Designing a minibinder against a protein arginine phosphatase

The target was a low molecular weight protein arginine phosphatase from Alicyclobacillus, a type of enzyme that removes phosphate from arginine side chains.

Target sequence: MQILFVCTGNTCRSPMAAALARHHAAIHGLDATIDSAGIYAVPGQPMTPLATDALIRRHVVVPQHNSKPVSPSLISDADFIFTMTTSHKADLLREFPGAAGKTYTLREFVEGGAAGDVPDPFGGPAEVYEACADALNSVVEQLIRKLAEEQGR

Its site combined a loop running from Ile39 to Gln45, loops carrying Thr8, Asp120 and Phe122, and charged helical residues including Arg13, Asp91, Arg94 and Glu95. The starting binder, 91 residues long, faced it with its first and fourth helices.

Starting binder: SEEREEFLRHLEDALMRLVRRAMERARRGASAAERRGAEEAAEFAPSFDPESEEDVDELIDLLLGAGTPEERRALRRARRKSRELMEEARQ

The predicted pose of the binder on its target:
Amino acid sequence: MQILFVCTGNTCRSPMAAALARHHAAIHGLDATIDSAGIYAVPGQPMTPLATDALIRRHVVVPQHNSKPVSPSLISDADFIFTMTTSHKADLLREFPGAAGKTYTLREFVEGGAAGDVPDPFGGPAEVYEACADALNSVVEQLIRKLAEEQGR
Amino acid sequence: SEEREEFLRHLEDALMRLVRRAMERARRGASAAERRGAEEAAEFAPSFDPESEEDVDELIDLLLGAGTPEERRALRRARRKSRELMEEARQ
């Protein structure tokens, strides 16, 4: 199973989501390859230090991260694509319309009828990154548990 | 809108990072044309306004000439989104 998390720049939300997903996949026994990318990412940028700090505080392995833009191969290889916002989903499907059947806004997929986006912490203080990490940790754990149950059937 | 504000924050950061990378490549032995493009982008960057469509287009044009294939893909996406958001604001 290949899972791709997508945000704007691939330095905050999507690499945090991917790191949290790997953490929970190990706990809940999901066999998955987990990656992240950004629709408007500059390649080769590290995770923002405040995002790194948030993962460390939650005892999550901080990856050696290099940002990358979404690409045809990343989209083609993914079984599931999870965007942080409805705008990200719309932008992604404009370029990759064939991915519509496997692309979901993360919170809508996990929480159902709640039309919530994961707020962008970029440019904000540490408290905003901590709140973002808490929200991502909760929704990503639920996602991984759901996918692990389906895989084990 | 939150979408516009998010995009503009990331756009400015992304473009400034690409200017720095173009200058690094220029110092490592880029062609004369590549050095000139990088230097023009670096000269423009301090006055850049991410809310100005003209400034965004100008900086992206300078960077497209100096960018890698992957960087150019990201820049073309950013230009499309910037123009879309500016068009929506005029409607």

All structures and outcomes here were computed, so every statement about binding is a prediction and not a measurement. Each candidate was made from and compared with the reference, the best design so far. Spelled-out residues below belong to the binder, and three-letter names to the target.

The first candidate changed leucine 18 to tryptophan, alanine 78 to arginine and glutamate 84 to tryptophan. The leucine had rested on Val42, the alanine had grazed Tyr40, and the glutamate had formed a salt bridge with Arg94. The calculation strongly disfavored it and found no reliable binding arrangement. Added bulk may have crowded the interface.

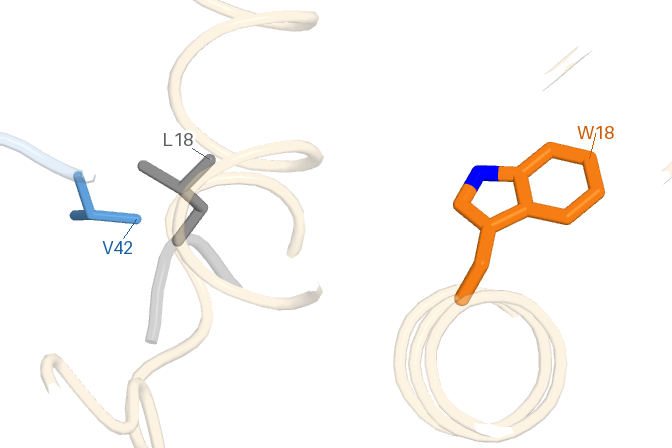
Leucine 18 to tryptophan, overlaid on the reference pose near Val42, with the old side chain gray, the new one orange and target residues blue. The close-ups each come from a single predicted structure, whose polar contacts are dashed; the description keeps to bonds found in a majority of the models.

Next came phenylalanine 7 to methionine and arginine 21 to phenylalanine, both on the first helix. The originals had packed against Tyr40 and hydrogen-bonded to the Pro43 backbone, respectively. The modelled interaction got much weaker, and its geometry was uncertain. Losing either the aromatic pairing or the hydrogen bond could have contributed.

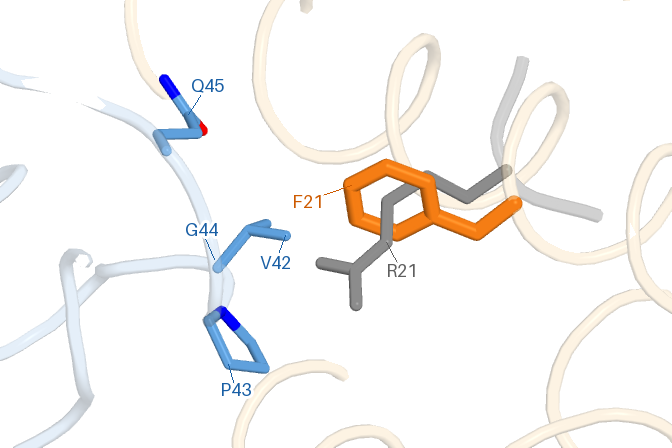
Arginine 21 to phenylalanine, beside Val42, Pro43, Gly44 and Gln45.

Alanine 14 to leucine was paired with phenylalanine 44 to leucine. The alanine had only brushed Tyr40 and Val42, while the phenylalanine, on the second helix, had no lasting target contact. This candidate outperformed in silico and became the reference. Leucine 14 packed against Val42, and leucine 44 stayed off the target. Extra nonpolar contact may have helped, but so might a change within the binder.

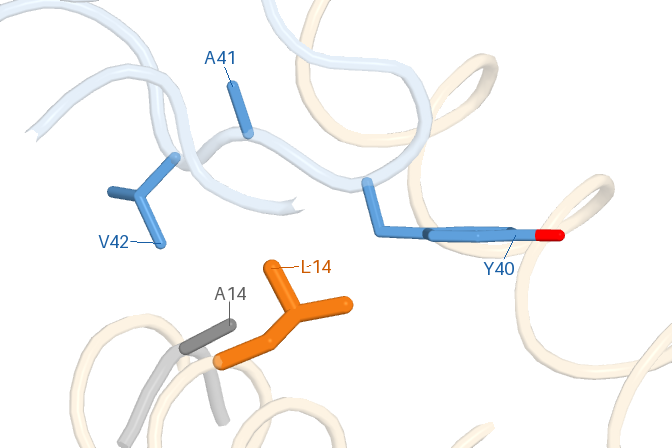
Alanine 14 to leucine, beside Tyr40, Ala41 and Val42.

Another candidate combined leucine 18 to tyrosine, arginine 21 to tyrosine and lysine 81 to glutamate. The leucine and arginine had both touched Val42, and the lysine had lain against Tyr40 while pairing with Asp91. The edits were expected to reduce affinity sharply. No dependable pose emerged, perhaps because the rings were too large or the glutamate repelled Asp91.

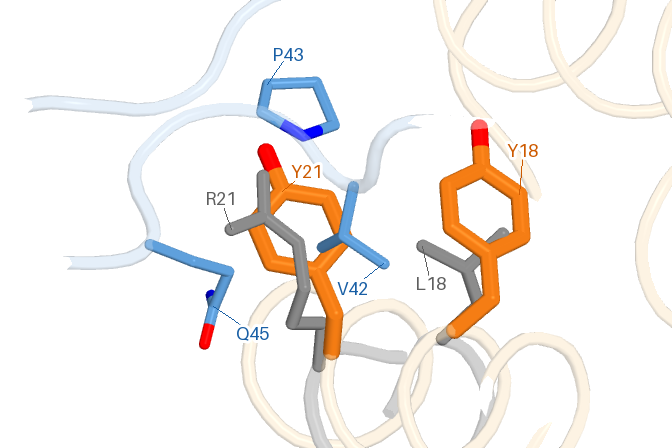
Arginine 21 to tyrosine and leucine 18 to tyrosine, overlaid on the reference pose near Val42, Pro43 and Gln45.

Arginine 17 to tyrosine and arginine 21 to phenylalanine replaced hydrogen-bond partners of Gln45 and the Pro43 backbone, respectively. The pair was computed to be highly unfavorable. The tyrosine still packed against Val42 and Gln45, but the phenylalanine made no stable contact. Both hydrogen bonds were gone, plausibly loosening the hold on this loop.

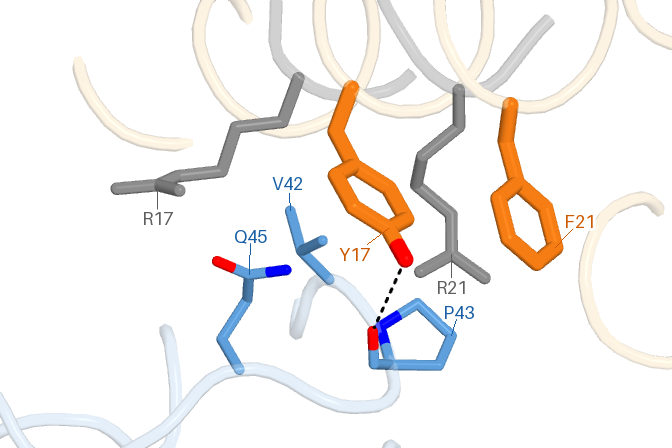
Arginine 17 to tyrosine and arginine 21 to phenylalanine, near Val42, Pro43 and Gln45.

On the fourth helix, the edits were glutamate 71 to phenylalanine and arginine 80 to glutamate. The old residues had touched Pro43 and the similarly charged Arg94, respectively. The candidate underperformed in silico. The binder sat differently, with the new ring against Tyr40 and glutamate 80 off the target, so the shift obscured each edit's effect.

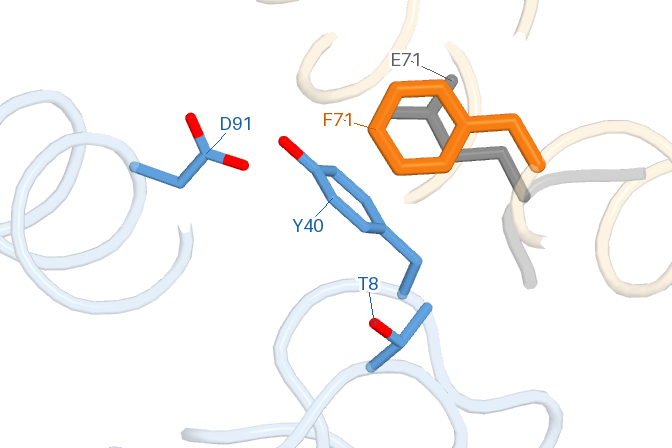
Glutamate 71 to phenylalanine, with the old binder overlaid on the new pose, shown with Thr8, Tyr40 and Asp91.

Phenylalanine 7 to aspartate and aspartate 13 to isoleucine altered residues that had leaned on Tyr40 and Phe122, respectively. The calculation disfavored this by a wide margin and could not place the binder with confidence. A small charged group was probably a poor replacement for a ring beside Tyr40.

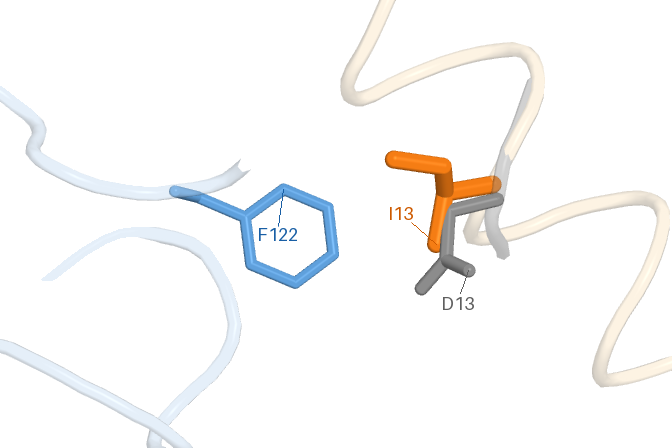
Aspartate 13 to isoleucine, beside Phe122.

Then came arginine 17 to histidine, alanine 78 to isoleucine and serine 82 to phenylalanine. The arginine had touched Val42 and hydrogen-bonded to Gln45, the alanine had hardly reached Tyr40, and the serine had no regular target partner. The modelled interaction got stronger, and these edits were carried into a new reference. The histidine hydrogen-bonded to the Pro43 backbone, which arginine 21 released, and the isoleucine packed against Tyr40. Phenylalanine 82 stayed clear of the target. A closer fit around the loop seemed likely, though no single edit could be credited.

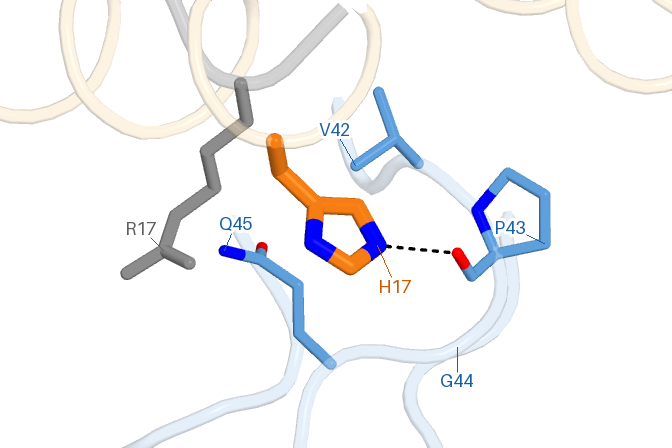
Arginine 17 to histidine, beside Val42, Pro43, Gly44 and Gln45.

Alanine 74 to aspartate and lysine 81 to arginine followed. The alanine had sat against Val42, and the lysine against Tyr40 and Asp91. A large drop in affinity was expected, and no trustworthy pose was found. Pressing a charge against nonpolar Val42 was a plausible cause, although the longer arginine could also have mattered.

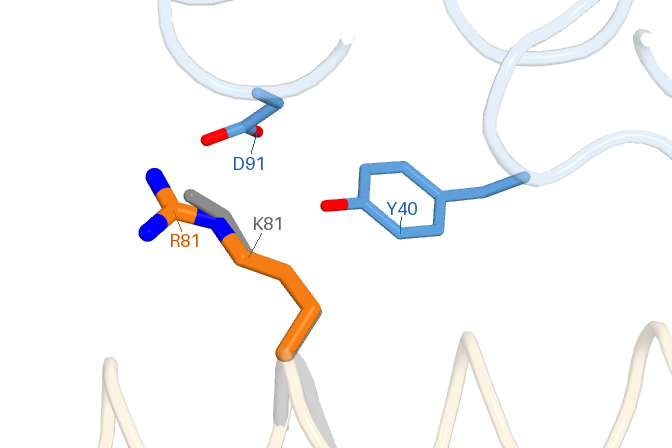
Lysine 81 to arginine, overlaid on the reference pose near Tyr40 and Asp91.

Glutamate 6 to histidine came with glutamate 84 to glutamine. The former had hydrogen-bonded to Thr8 and paired with Arg13 while lying close to Asp120, and the latter had paired with Arg94. The modelled interaction was essentially unchanged, so the reference stayed. The histidine packed on Asp120, and the glutamine scarcely reached Arg94. Relief from repulsion by Asp120 may have offset the lost salt bridges.

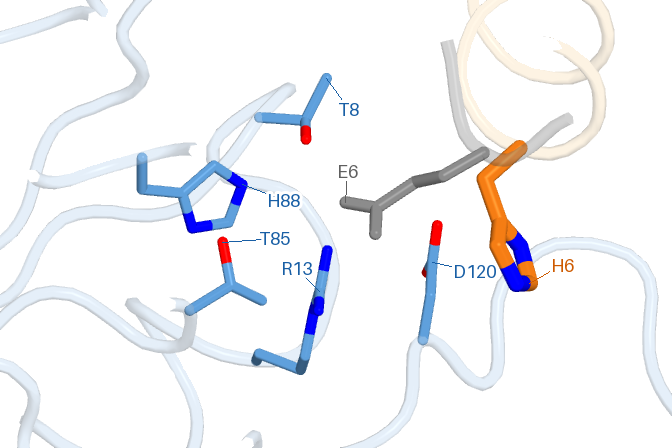
Glutamate 6 to histidine, among Thr8, Arg13, Thr85, His88 and Asp120.

Arginine 21 to lysine and glutamate 70 to alanine shortened residues that had touched Pro43, with the glutamate also reaching Pro69. The calculation rated this about level with the reference, which was kept. The lysine left the target and the alanine only skimmed Pro43, suggesting that these contacts contributed little at this stage.

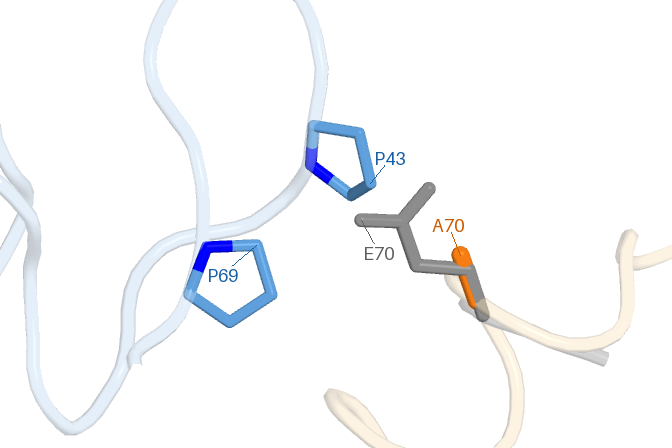
Glutamate 70 to alanine, near Pro43 and Pro69.

The next candidate carried phenylalanine 7 to tyrosine, aspartate 13 to glutamine and leucine 14 to tyrosine. The phenylalanine had touched Tyr40, the aspartate Gln45 and Phe122, and the leucine Tyr40, Ala41 and Val42. It underperformed badly in silico. Tyrosine 14 gained a hydrogen bond to the Gly9 backbone, but histidine 10 lost Thr8 and alanine 74 lost Val42. The larger side chain may have wedged the surfaces apart.

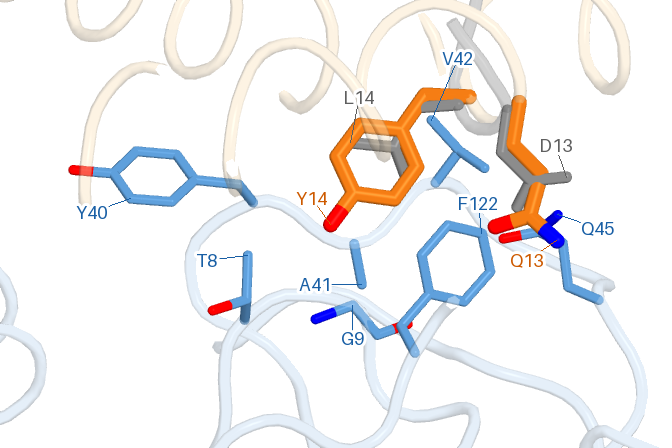
Leucine 14 to tyrosine and aspartate 13 to glutamine, near Gly9, Tyr40, Val42, Gln45 and Phe122.

Aspartate 13 to alanine and histidine 17 to phenylalanine replaced the residues hydrogen-bonded to Gln45 and the Pro43 backbone, respectively. Expected affinity held about steady, and neither edit was kept. The alanine still touched Phe122, while the ring lay across Val42, Gly44 and Gln45. New hydrogen bonds from arginines 9 and 77 to the target's backbone may have compensated for those lost.

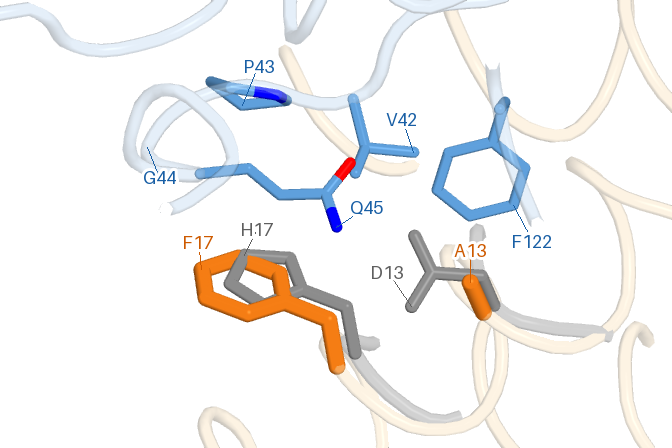
Histidine 17 to phenylalanine and aspartate 13 to alanine, near Val42, Gly44, Gln45 and Phe122.

Glutamate 6 to asparagine, histidine 17 to serine and lysine 81 to arginine came together. The old residues' partners had included Arg13, the loop around Pro43, and Asp91, respectively. The combination was computed to be very unfavorable. The arginine preserved the lysine's contacts, but the asparagine only grazed Asp120, and the serine traded its packing for a hydrogen bond to Gln45. The smaller side chains may have covered too little surface.

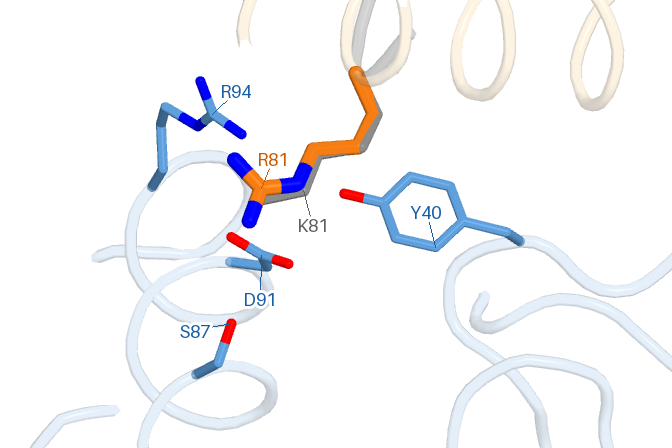
Lysine 81 to arginine, among Tyr40, Ser87, Asp91 and Arg94.

Glutamate 6 to histidine returned alongside lysine 81 to isoleucine, replacing the salt-bridge partners of Arg13 and Asp91. Here the modelled interaction got far weaker. The histidine hydrogen-bonded to Asp120, while the isoleucine kept only the Tyr40 contact. Since the same histidine had been tolerated earlier, losing the pairing with Asp91 was the likelier cause.

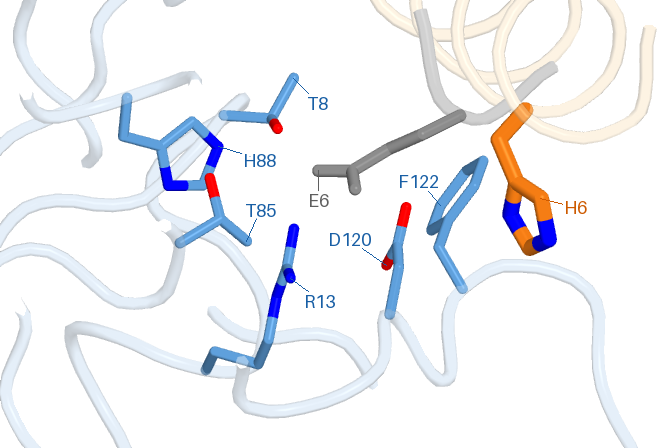
Glutamate 6 to histidine, among Thr8, Arg13, His88, Asp120 and Phe122.

Glutamate 6 to phenylalanine and phenylalanine 7 to tyrosine changed neighbors that had engaged Thr8, Arg13 and Asp120, and Tyr40, respectively. The calculation heavily disfavored them. Phenylalanine 6 touched only Thr8, and both tyrosine 7 and leucine 14 came away from Tyr40. The new rings may have disturbed how the first helix sat.

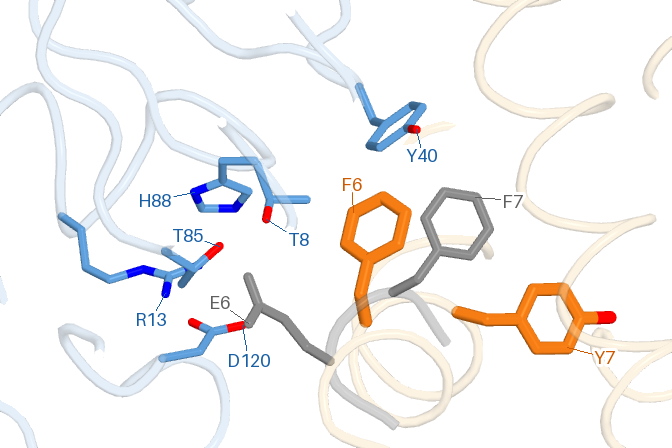
Glutamate 6 to phenylalanine and phenylalanine 7 to tyrosine, near Thr8, Arg13, Tyr40 and Asp120.

Aspartate 13 to alanine was also combined with leucine 14 to alanine. The aspartate had contacted Gln45 and Phe122, and the leucine Tyr40, Ala41 and Val42. The pair was expected to enhance affinity and became the reference. The alanines still touched Phe122 and Val42, respectively, and arginines 9 and 77 gained hydrogen bonds to the backbones of Phe122 and Ile39. Smaller side chains may have let the helix settle closer, and the earlier leucine evidently was not essential.

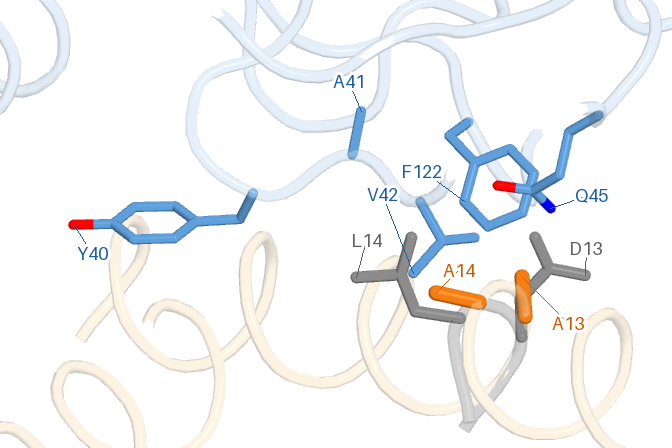
Leucine 14 to alanine and aspartate 13 to alanine, near Tyr40, Ala41, Val42, Gln45 and Phe122.

That candidate was the best overall, with a confidently modelled interface, and it far outperformed the start in silico. It retained aspartate 13 to alanine, arginine 17 to histidine, phenylalanine 44 to leucine, alanine 78 to isoleucine and serine 82 to phenylalanine, while position 14 was back to alanine.

Final binder: SEEREEFLRHLEAALMHLVRRAMERARRGASAAERRGAEEAAELAPSFDPESEEDVDELIDLLLGAGTPEERRALRRIRRKFRELMEEARQ

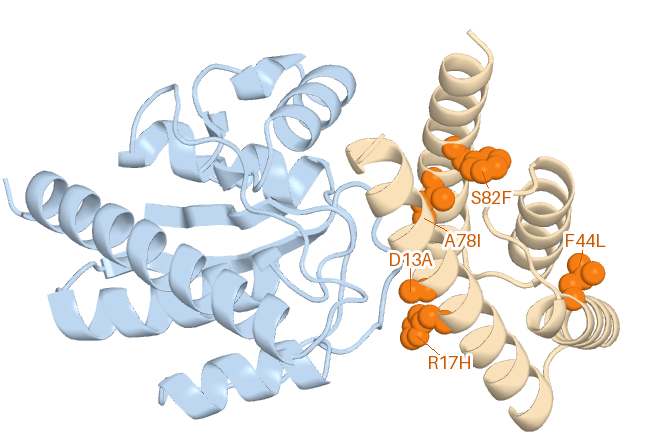
The final complex, with the target pale blue, the binder pale orange and side chains that differ from the start as orange spheres.

The predictions favored a snug, largely nonpolar fit around the target's Tyr40 and Val42. Phenylalanine 7 and isoleucine 78 met Tyr40, while alanine 14, leucine 18 and alanine 74 met Val42. Alanine sufficed at binder position 13, and histidine 17 offered both packing and hydrogen bonds along the loop. Around this center, the favored design placed arginine 9 at Asp120, histidine 10 at Thr8 and Phe122, arginine 77 at Glu95 and lysine 81 at Asp91. Binder positions 6, 21, 70 and 84 tolerated some substitutions.

The calculations argued against replacing phenylalanine 7 or lysine 81, putting a charge at binder position 74, or adding aromatic bulk at positions 14, 18 and 21. Those edits always came with others, so each warning remains an inference.